# Mutating a nanobody against a bacterial DUF739 protein

The target was a bacterial protein containing a DUF739 domain. The site spanned helical residues, including S43, I46, Q47 and P58, and the loop around F63, T64 and K65.

Target sequence: MIKTNELKGIITKNGLTQKQIAGKIGITPKTFYEKMKKGVFGSDEIQIMIDFLGIENPSEIFFTKQVTLKDTKNN

Starting nanobody (VHH): DVQLVESGGGSVQAGGSLRLSCAASGRTSGIETMAWFRQAPGKEREFVVAIIRKIGVASYADSVKGRFTISVDNAKDTVYLQMNSLKPEDTAVYYCAAAYIVTDVEGDMNYWGLGTQVTVSS

Here is the predicted structure of the unmutated complex.
Amino acid sequence: MIKTNELKGIITKNGLTQKQIAGKIGITPKTFYEKMKKGVFGSDEIQIMIDFLGIENPSEIFFTKQVTLKDTKNN
Amino acid sequence: DVQLVESGGGSVQAGGSLRLSCAASGRTSGIETMAWFRQAPGKEREFVVAIIRKIGVASYADSVKGRFTISVDNAKDTVYLQMNSLKPEDTAVYYCAAAYIVTDVEGDMNYWGLGTQVTVSS
Repeated sequence: MIKTNELKGIITKNGLTQKQIAGKIGITPKTFYEKMKKGVFGSDEIQIMIDFLGIENPSEIFFTKQVTLKDTKNN
Repeated sequence: DVQLVESGGGSVQAGGSLRLSCAASGRTSGIETMAWFRQAPGKEREFVVAIIRKIGVASYADSVKGRFTISVDNAKDTVYLQMNSLKPEDTAVYYCAAAYIVTDVEGDMNYWGLGTQVTVSS
């Protein structure tokens, strides 16, 4: 499951739109929006996004362990 | 079907190191994720680490970050867990798991190994 808001933020910081990222991956914008909603991408799609967006910490985006937010401090 | 066989478990003193292996066999081509979970006596099984096998991206539980390192040898369909600076609270049965999707969620895992015991003495 991915952190949708963080991925959206990275896209915006790069001056890009989700539609443009969908085009880079080779899927339709509709398919990209569905994958964002589900929080699941294939490894090939993830690699393209890492490279294109210059994602430094992809594990923080494409895996989630935010099950007990109130315990880990540092909001 | 896919079979997962763990090895490399054992006993060490606190501060020591162990290296676990998990060899996958069978129809492994669709596997996206390999992961380690662990279960201490009387506790629920907990996430340790997951890796996207084709691209090497990994996520670690906070309790093991900086001490454990996962790696993958795709030619052998094998993942390794290097466990350094071991603590008594790392004592558990360590389970290898595999999934067809990119995930770190226990319930998404399609295959599980039988586990290997790790015991850390103070």

Numbering runs sequentially along each chain, without an antibody scheme. Every structure and effect on binding here came from computation, not experiment.

At the start, the binder's A50, I52, S59, V102 and D104 gathered around target F63, while I55 and V57 lay against the helices. Binder E32 hydrogen-bonded to target S43. Each design was built on the best one so far, the parent, and compared with it.

## The CDR2 and CDR3 contacts around target F63

The first design, A58R with T103I, was predicted to associate less readily than the parent. Binder A58 had hydrogen-bonded through its backbone to target S59, and T103 had only grazed target F63. No reliable pose emerged, so the cost could not be traced to either the bulky arginine or the lost hydroxyl.

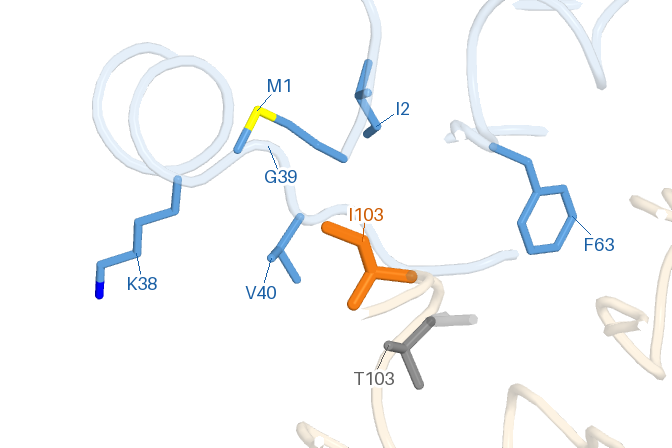
T103I near target V40 and F63, with the old side chain gray, the new one orange and target residues blue. Only one of the repeated predictions is pictured each time, with dashes for its possible hydrogen bonds; a bond that most other predictions lack is treated as absent in the text.

With I55L and D104Y, modelled binding got worse. Binder I55 had rested on target I46 and Q47, while D104 had lain against F63 and T64 and hydrogen-bonded to the T64 backbone. A ring in place of that small carboxylate might have disturbed the loop contact, but the pose was too uncertain to tell.

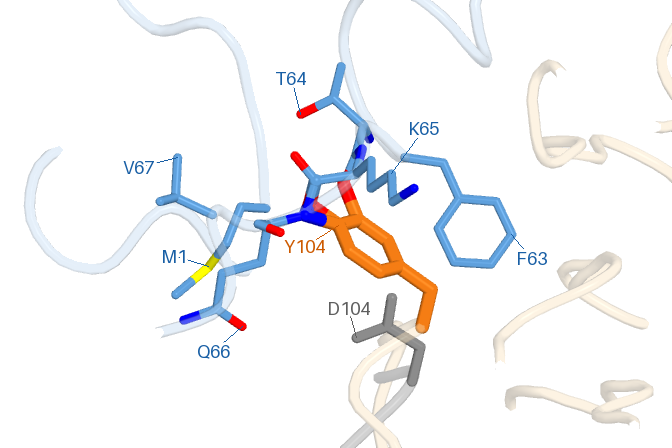
D104Y beside target F63, T64, K65 and Q66.

The binder with I55N and D104M underperformed the parent in the prediction. Asparagine put a polar amide where isoleucine had covered target I46, and methionine removed the carboxylate next to T64. Either could have hurt, and again there was no dependable pose to inspect.

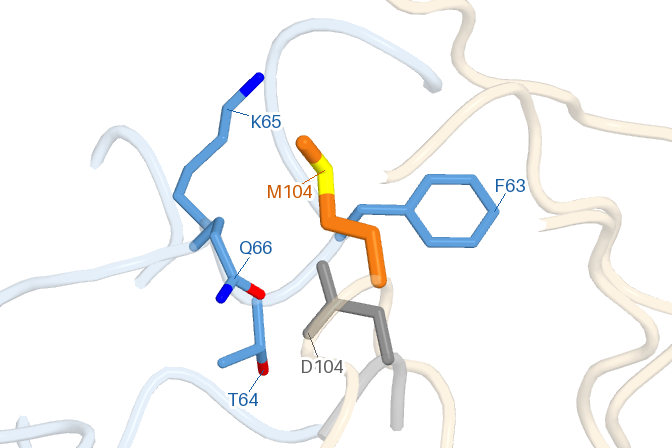
D104M alongside target F63 through Q66.

The I52M variant's computed binding outperformed the parent's. Isoleucine had touched target S43 and F63, whereas methionine reached I46, F62 and F63, and binder V102 picked up the S43 contact. The longer, flexible side chain probably fitted this hydrophobic patch more fully. I52M was carried forward.

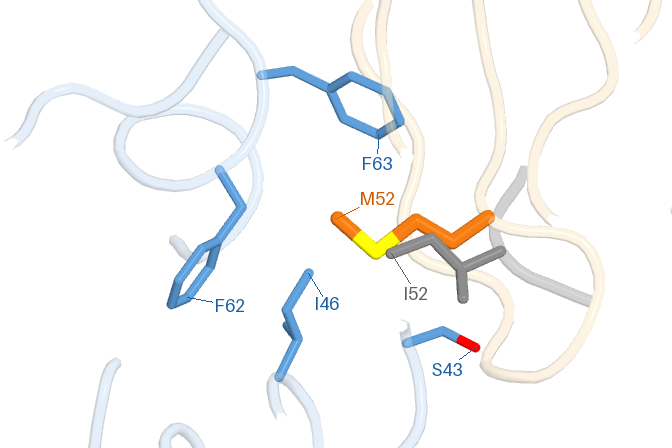
I52M among target S43, I46, F62 and F63.

I55L with D108N was expected to make binding much weaker. Leucine touched the same target residues as isoleucine (S43, I46 and Q47), and neither aspartate nor asparagine at binder position 108 held a steady contact. The contacts left this large drop unexplained.

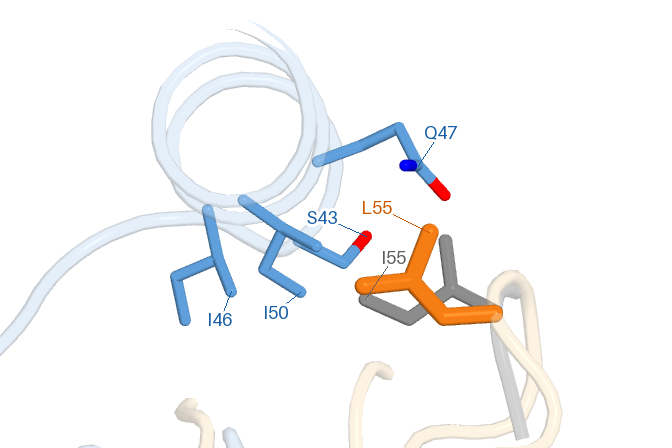
I55L against target S43, I46, Q47 and I50.

Together, S59R and T103V made the binder engage the target about as well as before, by the calculation. The binder's R59 kept the contact with target F63 and added one with target S59. V103 only brushed F63 through Q66, much as threonine had brushed M1 and F63. The extra reach brought no evident benefit, and the parent stayed.

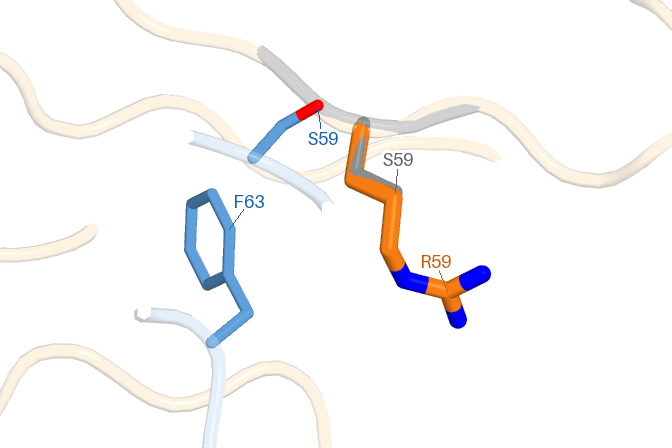
S59R near target S59 and F63, with the old binder laid onto the new pose.

## The patch between target I46 and F63

The variant carrying M52I and V102L was predicted to associate far less readily than the parent. Binder M52 and V102 had both touched target I46 and F63, so this design reshaped two sides of one contact. It gave no trustworthy pose. Undoing the methionine probably contributed, but leucine's share was unknown.

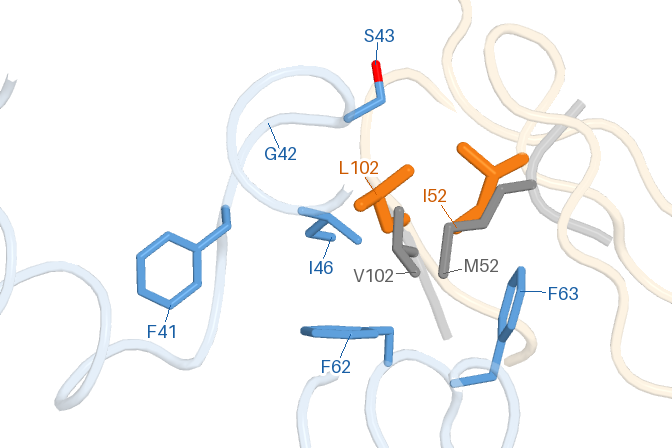
V102L and M52I around target S43, I46, F62 and F63.

For M52L plus V105I, computed binding got worse. Leucine kept only target F63, giving up I46 and F62, and binder position 105 had no stable contact either way. The binder also lost E32's hydrogen bond to the S43 backbone, I101's contact with V40 and V102's with S43. A branched side chain seemed a poor substitute for methionine, although the mutation was not tested alone.

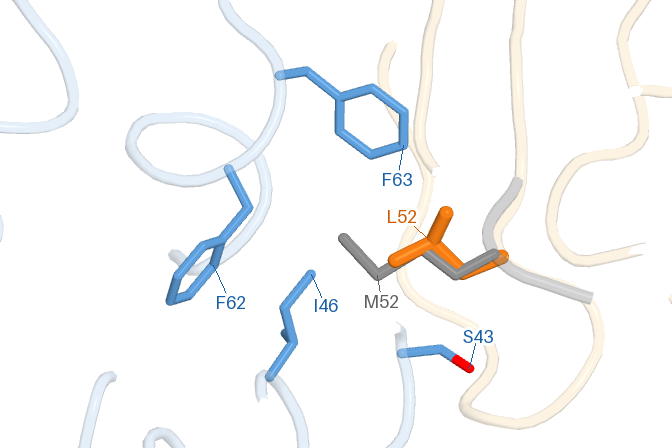
M52L facing target S43, I46, F62 and F63.

The binder with V102R and D104L roughly matched the parent in predicted binding, and was not kept. The pose shifted. R102 gave up valine's contact with target F63 but kept I46, and hydrogen-bonded to S43 and the F41 backbone. L104 lay against target F63 and K65, and both new residues formed backbone hydrogen bonds with T64.

Elsewhere, binder K54 and V105 gained contacts, while M52 left target I46, I55 left Q47 and E32 lost its bond to the S43 backbone. Gains and losses apparently cancelled.

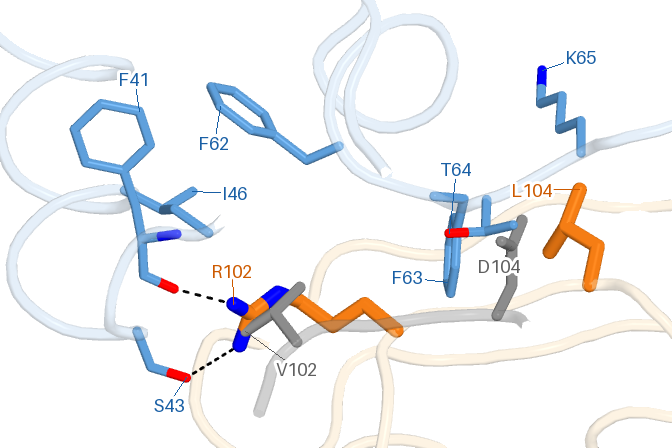
V102R and D104L near target F41, S43, F63, T64 and K65.

The M52I and A58T variant's modelled binding fell short of the parent's. Isoleucine returned to target S43 and F63, abandoning I46 and F62, and binder V102 lost S43. T58 merely skimmed target S59 and F63, without alanine's backbone hydrogen bond, though binder V57 gained F63. The result fitted the earlier preference for methionine, with A58T a possible added cost.

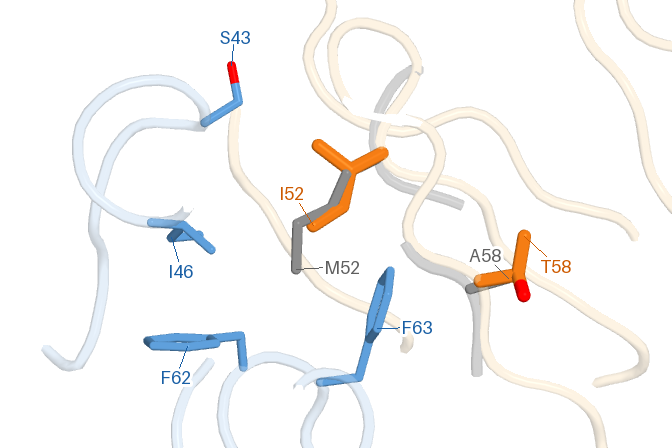
M52I and A58T, with target S43, I46, F62 and F63.

## The rim and the target's F63 to Q66 loop

E106Q was expected to leave binding about the same. Neither glutamate nor glutamine made lasting contact with the target, although binder D104 gained a hydrogen bond to T64. This peripheral charge seemed to matter little, and the mutation was dropped.

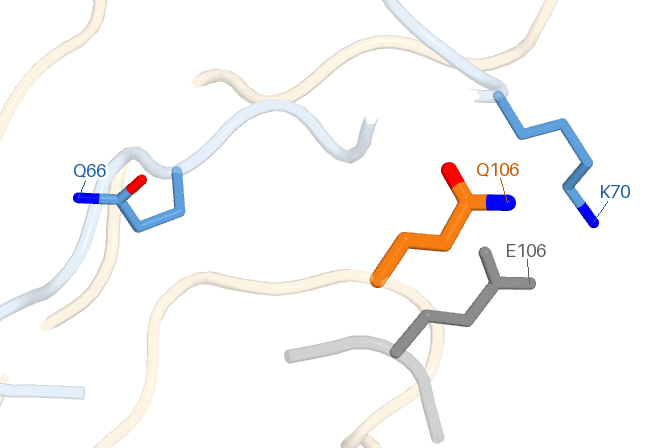
E106Q near target Q66 and K70.

I51V likewise made little difference to computed binding. Both side chains only grazed target F63, so trimming one carbon probably removed little useful surface. The parent still carried only I52M.

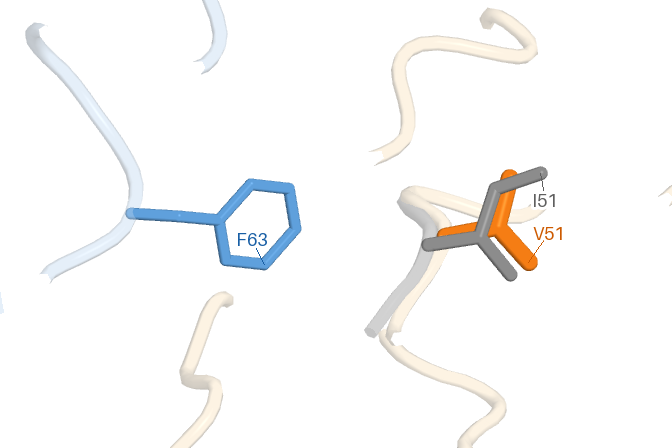
I51V near target F63.

The variant with I55W and V102F was predicted to associate far less readily than the parent. Both original binder residues had sat against target S43 and I46, and no credible pose was found with the replacements. Two large rings may have crowded the same stretch of helix, but neither could be blamed individually.

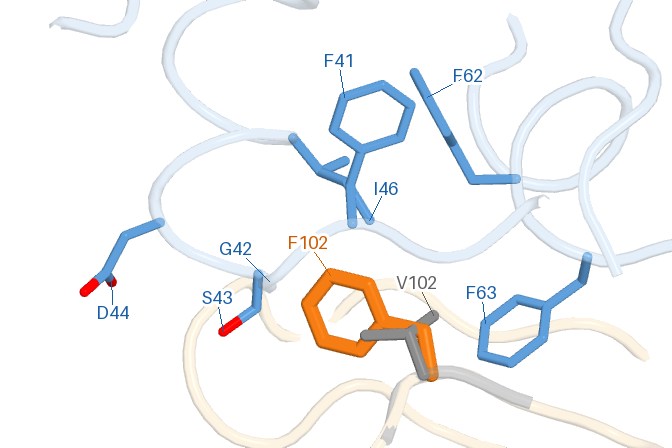
V102F near target S43, I46 and F63, with the variant laid onto the earlier design's pose.

With V102I and T103S, modelled binding got better. I102 kept target S43 and F63, let go of I46, and formed backbone hydrogen bonds with T64. S103 hydrogen-bonded to the T64 backbone, where threonine had made only glancing contacts. Binder D104 traded its F63 contact for backbone pairing with T64 and a salt bridge to target K65, which also hydrogen-bonded to binder S59.

CDR3 seemed to have settled along the target loop, satisfying its exposed polar groups. Both mutations were carried forward, and the credit belonged to the pair.

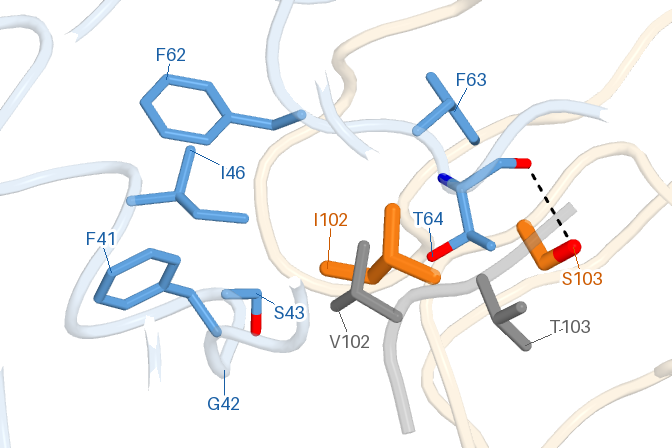
V102I and T103S beside target S43, F63 and T64.

## The helical face and the flanks of CDR3

The binder with V57Y and I101H outbound the parent in the prediction. Valine had touched target P58 and S59, while tyrosine bridged P58 and I50. Histidine kept isoleucine's contact with target V40. Aromatic rings often pack well on proline and aliphatic side chains, making tyrosine a plausible source of the gain, but it was never isolated. Both mutations were kept.

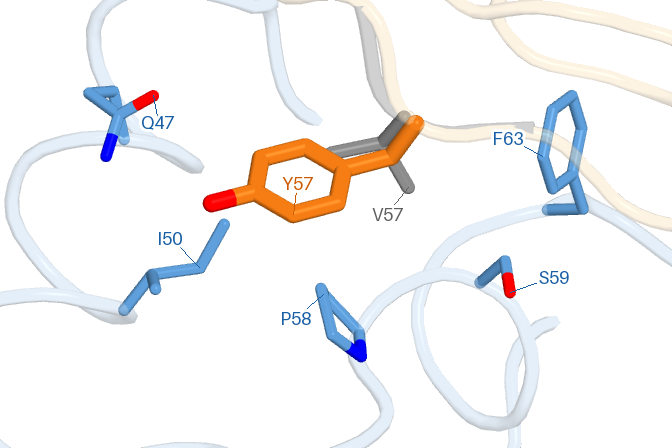
V57Y among target Q47, I50, P58 and S59.

The I55L and D108W variant's computed binding underperformed the parent's. Leucine again touched target S43, I46 and Q47, and W108 lay against T64, which aspartate had barely reached. Binder K54 gained target S43, but M52 lost I46, possibly the costlier change. Every design containing I55L had fared worse, which cast suspicion on it, although it always had a partner mutation.

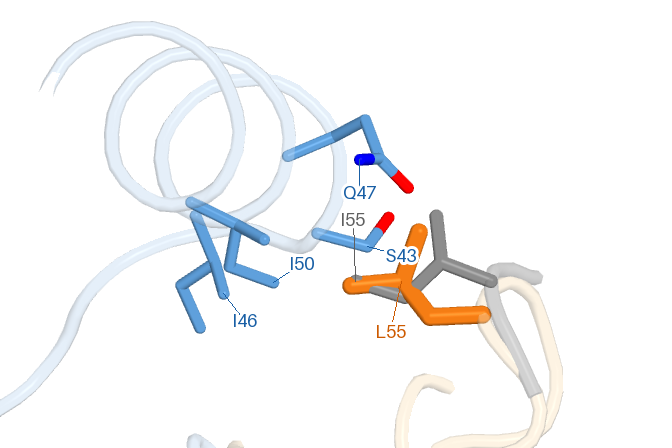
I55L beside target S43, I46, Q47 and I50.

## The whole interface

The best design carried I52M, V57Y, I101H, V102I and T103S. It was predicted to bind far better than the starting nanobody, with moderate confidence in the modelled interface.

Final sequence: DVQLVESGGGSVQAGGSLRLSCAASGRTSGIETMAWFRQAPGKEREFVVAIMRKIGYASYADSVKGRFTISVDNAKDTVYLQMNSLKPEDTAVYYCAAAYHISDVEGDMNYWGLGTQVTVSS

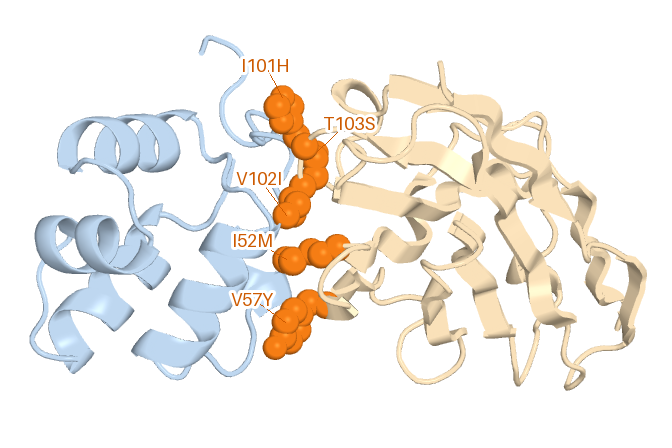
The final complex, with the target pale blue, the binder pale orange and side chains that differ from the start as orange spheres.

The predictions favored hydrophobic cover for target I46 and F63, supplied by binder A50, M52, I55 and I102. Flexible methionine at 52 had the clearest support, since it was tested alone. Tyrosine at 57 extended that cover to target I50 and P58, and histidine at 101 was accommodated against V40.

Polar contacts completed the favored arrangement. The binder's I102, small polar S103 and acidic D104 hydrogen-bonded along target T64, with D104 also pairing with target K65. Binder E32 held target S43, and the backbone of A58 held target S59.

The changes to avoid, on these paired results, were branched residues at 52, replacements for I55 or A58, and large rings at 55 and 102 together. Extra contacts alone were not enough: the predictions favored designs that added them while keeping M52 against target I46 and F63.